Edits to a nanobody modeled against a GIY-YIG nuclease family protein

The target was a GIY-YIG nuclease family protein from Jeotgalibacillus, or possibly one domain of it.

Target sequence: MERETDHYFYVLYCRDGSYYGGYTIDLDRRLEQHNAGTASKYTRTRRPVEMIHHEVFSTKREAMQAEYAFKKQTRRQKDRYLEERRECHASNSAKLSST

Starting nanobody sequence: QVQLQESGGGLVQAGGSLRLSCAASGSTFSGRAMGWYRQAPGKEREFVAAIYAVRPPKYADSVKGRFTISRDNAKNTVYLQMNSLKPEDTAVYYCAVLSFYSEEATYWGQGTQVTVSS

Structure prediction before any mutation:
């Protein structure tokens, strides 16, 4: 059986306060690459960066469409988009537990 | 393959200070959130502090103003400076690698004992 992989749209928060939208199949590796300075010219000069958002898709096309849609938004729209997702996430984050 | 090793615990009188260290090996964590938790006898493990790559640190209310979390990315090490210690701070302190978005731990250290006598 061939193995399907997850596809991620993600958002980084950069040292200068800007956002970077990206695509990957491996969030941990991509974050490491950005902070090592080997991923993008944009983030290389704005290190450190932290990943503040991601969305999971079953296809590359869907993930890249989400990335493209995010990148076209104004800063105010991006802030609203992320805040709305943070509010949804807050109910799950209130379950901060050991393990 | 991530390994976390805490150190710096011990016995100290109330009002005293200790500095805990957490050395990480097996991976670089400059972009990852790191944190400290503690567990007193008979109690559940509780959040103490978190440090992020960009965002400001976060603290449990019970330690705000007394504890300071910091990191040295070159040494792959996280610190917890604990001042004005109280007997109720007595616990095993654990270092953790946190998830991207929450203070949920994904890897734990072995713990270091802090005992504060009155």
């Amino acid at each position: 059986m061939e193995r399907e992989t997850d596809h991620y749209f993600y958002v980084l928060y950069c040292r200068d306060g800007s956002y970077y939208g990206g695509y990957t199949i491996d969030l941990d590796r991509r974050l490491e690459q950005h902070n090592a300075g080997t991923a993008s010219k944009y983030t290389r000069t704005r290190r450190p960066v932290e990943m503040i958002h991601h969305e999971v898709f079953s296809t590359k096309r869907e993930a890249m469409q989400a990335e493209y849609a995010f990148k076209k938004q104004t800063r105010r729209q991006k802030d609203r988009y992320l805040e709305e997702r943070r509010e949804c996430h807050a109910s799950n984050s209130a379950k901060l537990s050991s393990t | 393959q991530v390994q976390l090793q805490e150190s710096g615990g011990g016995l100290v009188q109330a009002g005293g200070s200790l500095r805990l260290s957490c050395a990480a090996s097996g991976s670089t964590f400059s972009g990852r959130a790191m944190g400290w938790y503690r567990q007193a006898p008979g109690k559940e493990r509780e959040f103490v502090a978190a440090i992020y790559a960009v965002r400001p640190p976060k603290y449990a209310d019970s330690v705000k103003g007394r504890f300071t979390i910091s990191r040295d990315n070159a040494k792959n090490t996280v610190y917890l400076q604990m001042n004005s210690l109280k007997p109720e701070d007595t616990a095993v302190y654990y270092c953790a690698v946190l998830s991207f978005y929450s203070e949920e731990a994904t890897y734990w250290g072995q713990g270091t004992q802090v005992t504060v006598s009155s």

The target's site centered on a strand running from Val49 to His54, together with Tyr13 and Cys14 on another strand and a helical face spanning Leu27 to Asn35. Numbering is sequential along each chain and follows no antibody scheme. All structures were computed, so every effect on binding described here is a prediction.

In the starting design, binder Arg32 (CDR1) formed a salt bridge with target Asp28. CDR2 residues Ala53, Val54 and Arg55 made backbone hydrogen bonds to target Glu50, with which Arg55 also paired by charge. In CDR3, Phe100 rested on target Leu27, Asp28, Leu31 and Met51, and Tyr101 lay along Ile52 to His54. Each candidate was made from the best design so far, the working design, and compared with it.

The first candidate carried V54I, which would probably compromise binding. Binder Val54 had nestled against target Tyr13, Cys14, Val49 and Glu50. With isoleucine, only one carbon larger, no reliable complex emerged, suggesting a fit sensitive to side-chain shape.

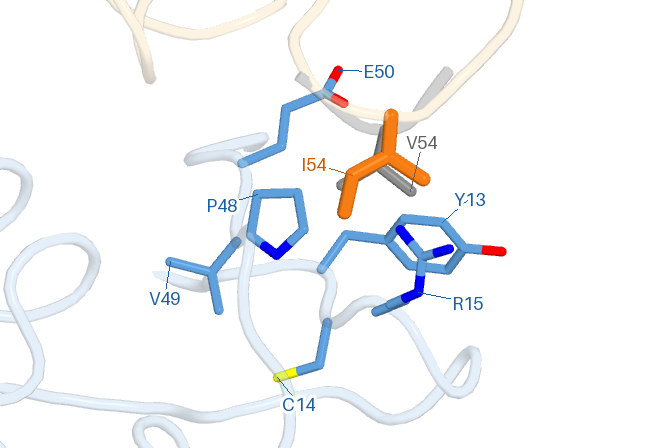
V54I near target Tyr13, Cys14, Val49 and Glu50, with the old side chain gray, the new one orange and target residues blue. These views use one predicted model apiece and draw its polar contacts as dashes; a bond that most other predictions lack is treated as absent in the text.

Pairing A53I with Y101G gave a probable impairment. The first edit added bulk at a backbone link to target Glu50, and the second removed the ring lying along Ile52 to His54. The binder could not be placed with confidence, and either edit could have been responsible.

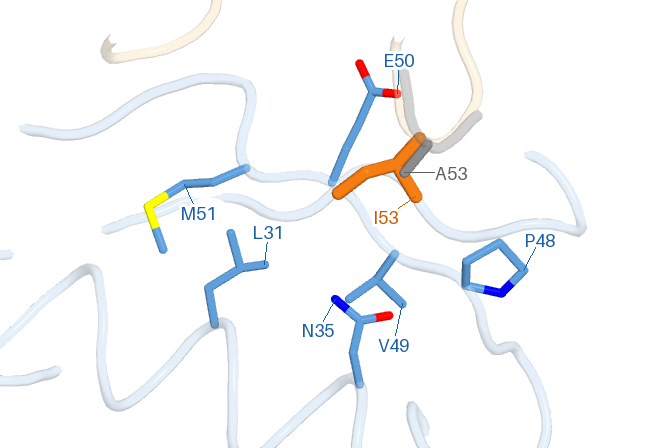
A53I, overlaid on the earlier pose, near target Pro48, Val49 and Glu50.

The Y52H, V54Y, R55K and E103M variant was predicted to lose affinity. It altered three CDR2 residues around target Glu50 and a CDR3 contact with Leu96. Although lysine preserved the charge of Arg55, no dependable pose was found, and the starting design was retained.

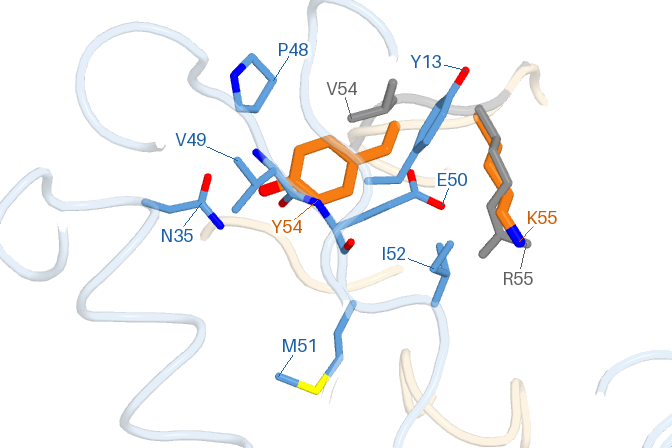
V54Y and R55K, overlaid on the earlier pose, near target Tyr13 and Glu50.

With G31S and Y101R, binding would probably be improved. Binder Gly31 had only grazed the helix, whereas serine sat against target Leu31 and hydrogen-bonded to Asn35. Arg101 lay on His54 but covered less than tyrosine had, while Val54 reached target Arg15. The serine contacts were a plausible, though not isolated, source of the gain. Both edits entered the working design.

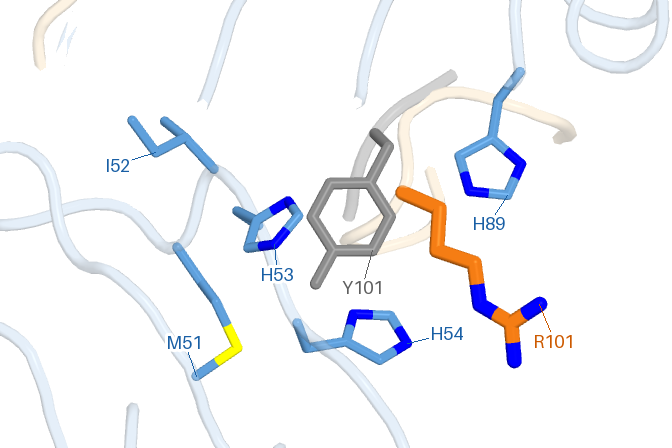
Y101R beside target Ile52, His53, His54 and His89.

Y52R with E104N was a probable improvement. Binder position 52 still only brushed target Glu50, position 104 gave up a faint contact with Leu96, and Ala53 lost its backbone hydrogen bond. These contacts did not explain the gain, although a more positive binder might suit the acidic residues of the site. Both edits were kept.

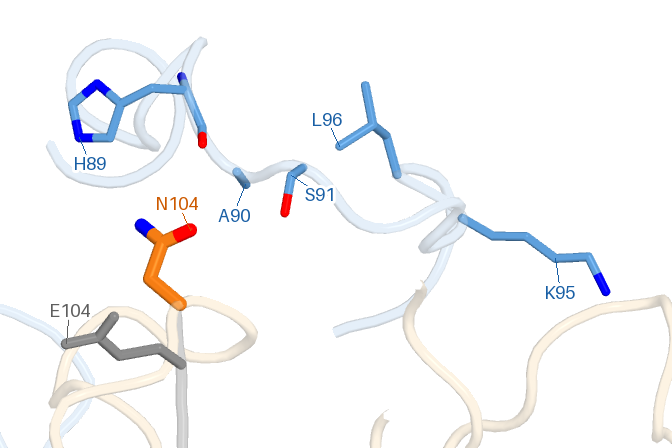
E104N near target Lys95 and Leu96.

The A53Y and N104G variant was expected to lose much affinity. Binder Tyr53 leaned on target Asn35 and Pro48 and restored the backbone bond to Glu50, while position 104 remained free of lasting contacts. The binder shifted, however, perhaps to make room for the ring.

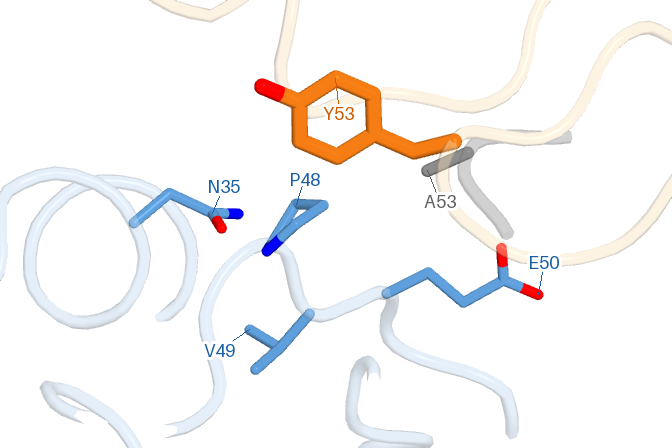
A53Y beside target Asn35, Pro48 and Glu50.

Making S31G and F100L would probably leave binding about the same. Glycine gave up the bond to target Asn35, while Leu100 covered Leu27, Asp28, Leu31 and Met51, much of the surface used by phenylalanine. In the shifted pose, binder Arg55 reached Ile52, and Arg101 traded a bond it had been making to the His54 backbone for packing on that residue. Gains and losses may have canceled, and neither edit was adopted.

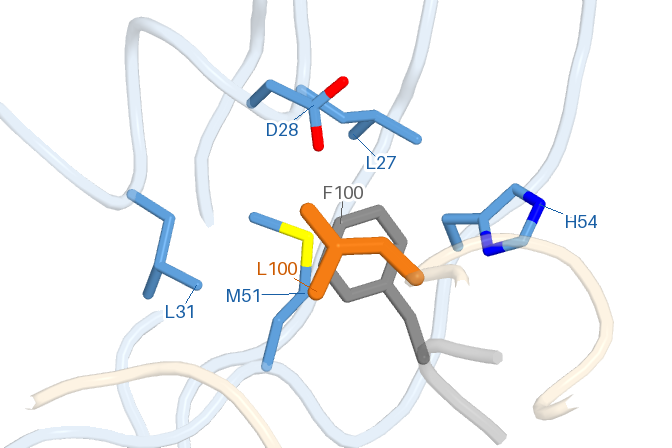
F100L beside target Leu27, Asp28, Leu31 and Met51.

V54Y alone brought a probable large impairment. Tyrosine retained the contacts of valine, added target Arg15 and hydrogen-bonded to the Pro48 backbone. Yet the binder moved, breaking the salt bridge from Arg32 to target Asp28 and parting Ser31 from Leu31 and Arg55 from Tyr13. As with isoleucine, extra bulk seemed poorly accommodated, and local gains came with losses elsewhere.

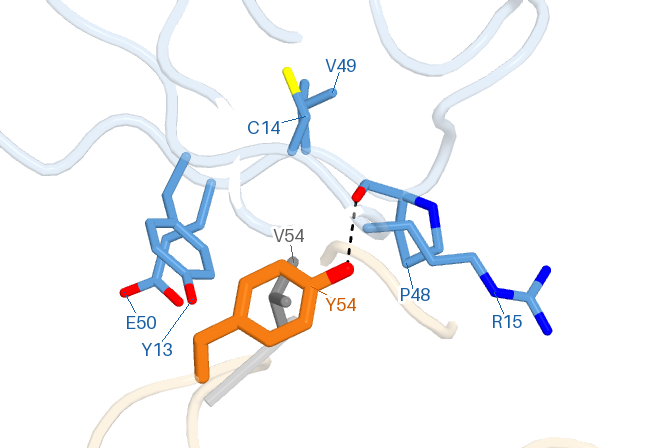
V54Y among target Tyr13, Cys14, Arg15, Pro48, Val49 and Glu50.

The R32G, R55L, F100P and N104S variant was predicted to bind far more weakly. It removed the arginines paired with target Asp28 and Glu50 and the ring resting on Leu27 and Met51. No credible complex was obtained, and the losses could not be separated.

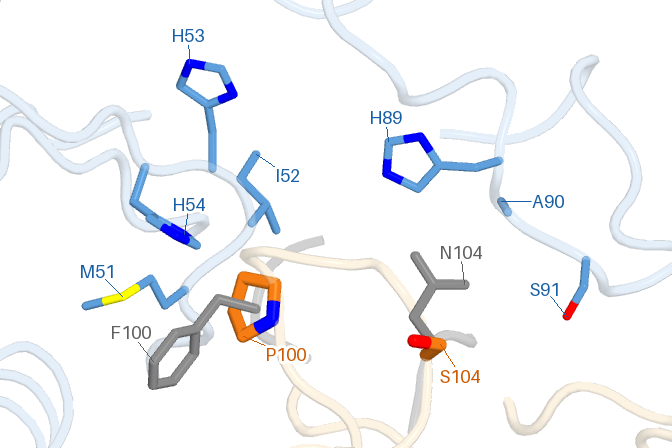
F100P and N104S, overlaid on the earlier pose, with target Met51 to His54 and His89 to Ser91.

R101D would probably improve binding. Binder Arg101 had hydrogen-bonded to the backbone of target His54. Aspartate kept that link, bonded to the histidine side chain as well and settled against Ile52 and His53, although Phe100 lost touch with His54. A short hydrogen-bond acceptor appeared to suit this histidine-bearing strand better than a long, positive side chain. Asp101 was carried forward.

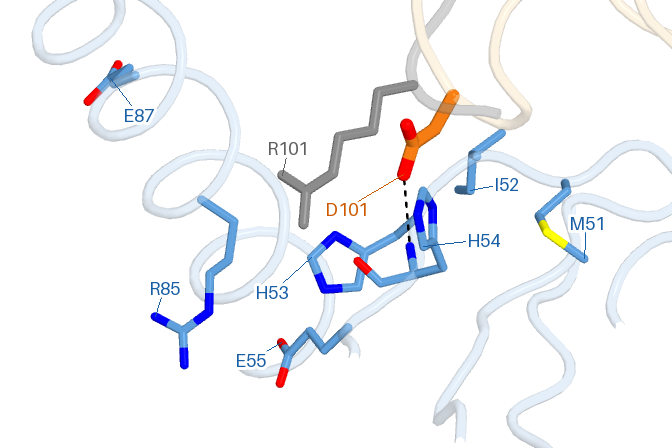
R101D beside target Ile52, His53 and His54.

S31G, R52Y, D101G and T106S together were a probable impairment. The glycines erased the hydrogen bonds to target Asn35 and His54, and binder Ala53 came away from Glu50. Positions 52 and 106 made little or no contact before or after, so the lost polar links were the likelier cause.

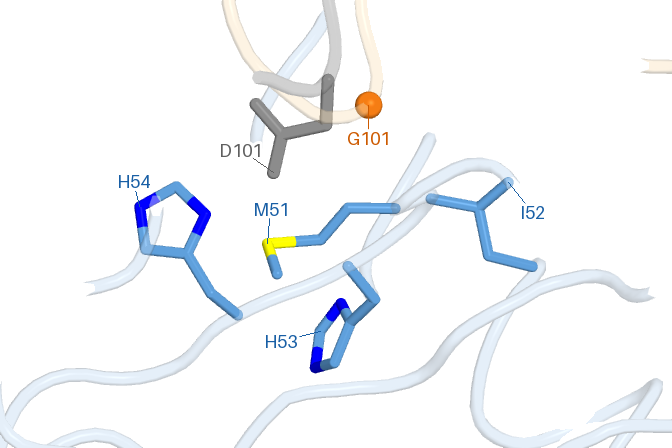
D101G beside target Met51 to His54.

The F29W, S31R, R55N and F100L variant was expected to lose a great deal of affinity. It replaced the small serine at the target helix, removed the charge facing Glu50 and trimmed the side chain on Leu27 and Met51. No trustworthy pose resulted. F100L had been tolerated earlier in different company, which cast suspicion on the other edits or their combination.

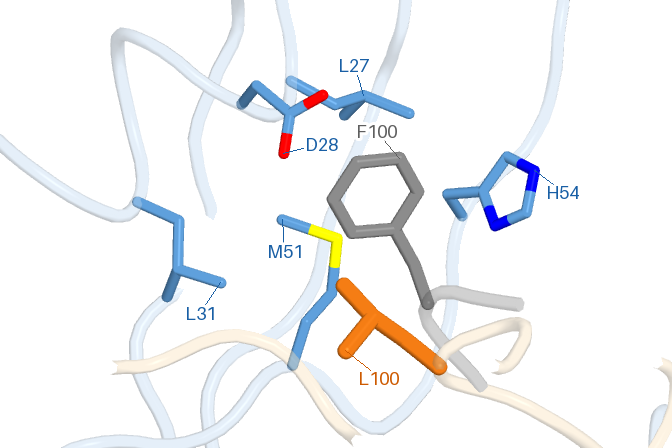
F100L, overlaid on the earlier pose, near target Leu27, Asp28, Leu31 and Met51.

With F29L and D101L, binding would probably be severely compromised. Binder position 29 had no persistent contact in either form. Leu101 touched target His54, but its nonpolar side chain could not replace the bonding of aspartate. The binder shifted and Ser31 left Leu31. This pointed toward D101L, though an effect of F29L on loop shape remained possible.

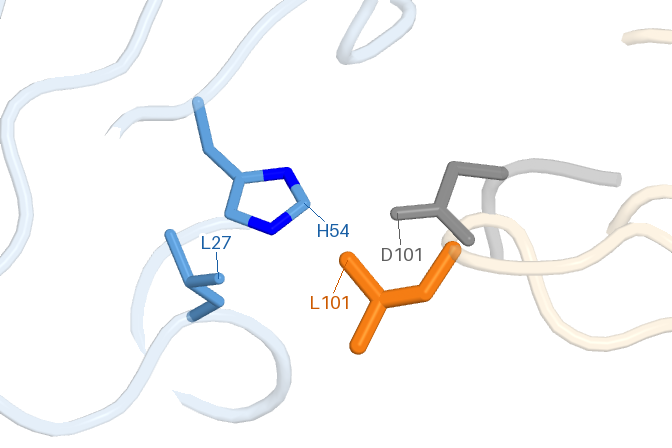
D101L near target Leu27 and His54, with the old binder overlaid on the new pose.

Combining F29Y, R32N, R52Q and F100V gave a probable large impairment. The binder lost the charge paired with target Asp28 and the aromatic cover over Leu27, Leu31 and Met51. It could not be positioned reliably, and no single edit could be blamed.

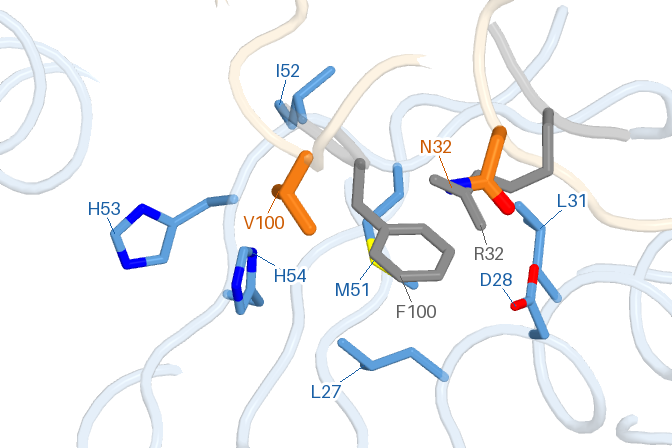
F100V and R32N, overlaid on the earlier pose, near target Leu27, Asp28, Leu31 and Met51.

The F29Y, A53S, S99G and E103F variant was predicted to gain affinity. Binder Ala53 had simply rested on target Glu50, whereas Ser53 regained the backbone hydrogen bond. Framework Glu44 also formed a salt bridge with target Lys95. The other three edited positions made no steady contact but may have influenced loop shape. All four edits were kept, with the credit shared.

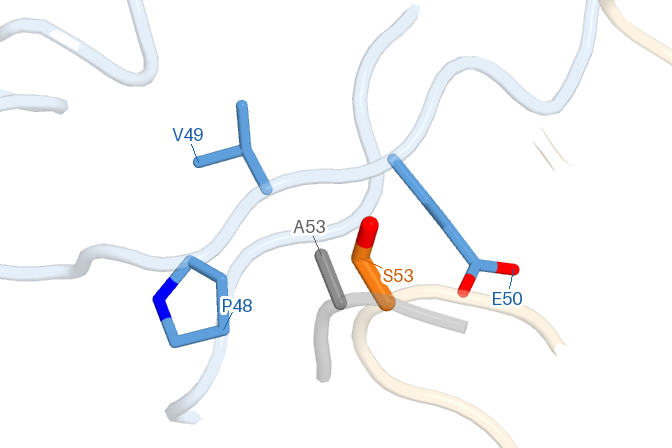
A53S beside target Pro48, Val49 and Glu50.

S31D with S53Y would probably weaken binding greatly. Binder Ser31 had by then been hydrogen-bonding to target Glu32 as well as Asn35. Aspartate kept the Asn35 bond but brought a negative charge close to Glu32. Tyr53 again pressed on Pro48, and the bridge from binder Glu44 to Lys95 disappeared. Repulsion and crowding may both have contributed.

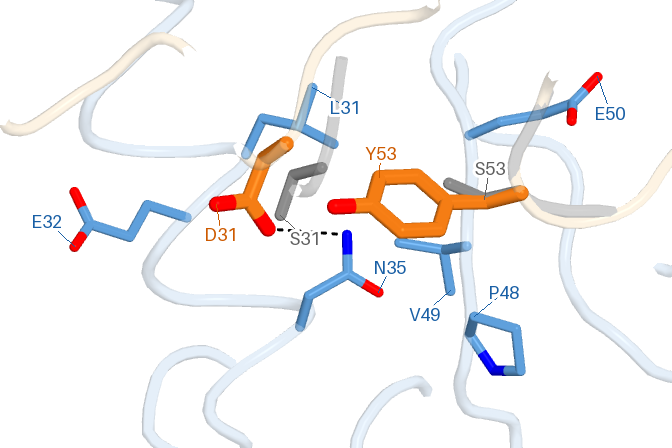
S31D and S53Y near target Leu31, Glu32, Asn35, Pro48 and Glu50.

The best design overall carried F29Y, G31S, Y52R, A53S, S99G, Y101D, E103F and E104N. It had a confidently modeled interface and was predicted to bind far better than the start.

Final nanobody sequence: QVQLQESGGGLVQAGGSLRLSCAASGSTYSSRAMGWYRQAPGKEREFVAAIRSVRPPKYADSVKGRFTISRDNAKNTVYLQMNSLKPEDTAVYYCAVLGFDSFNATYWGQGTQVTVSS

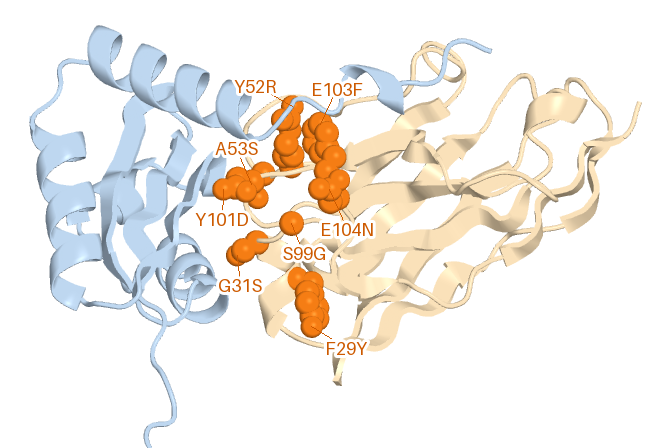
The final complex, with the target pale blue, the binder pale orange and side chains differing from the start as orange spheres.

For this target, the predictions favored a compact CDR2 bonded through its backbone to target Glu50, with a small residue at binder position 53 and valine at 54. They favored keeping binder Arg55 and Arg32 opposite target Glu50 and Asp28, although neither was replaced alone. Position 31 fared best as a small, neutral, polar residue facing Glu32 and Asn35. Position 100 suited a sizeable hydrophobic side chain over Leu27, Leu31 and Met51, either phenylalanine or possibly leucine, and position 101 suited aspartate bonded to His54. The predictions argued against added bulk at 53 or 54, negative charge at 31, and glycine or leucine at 101, though only the effect at 54 was shown by single edits.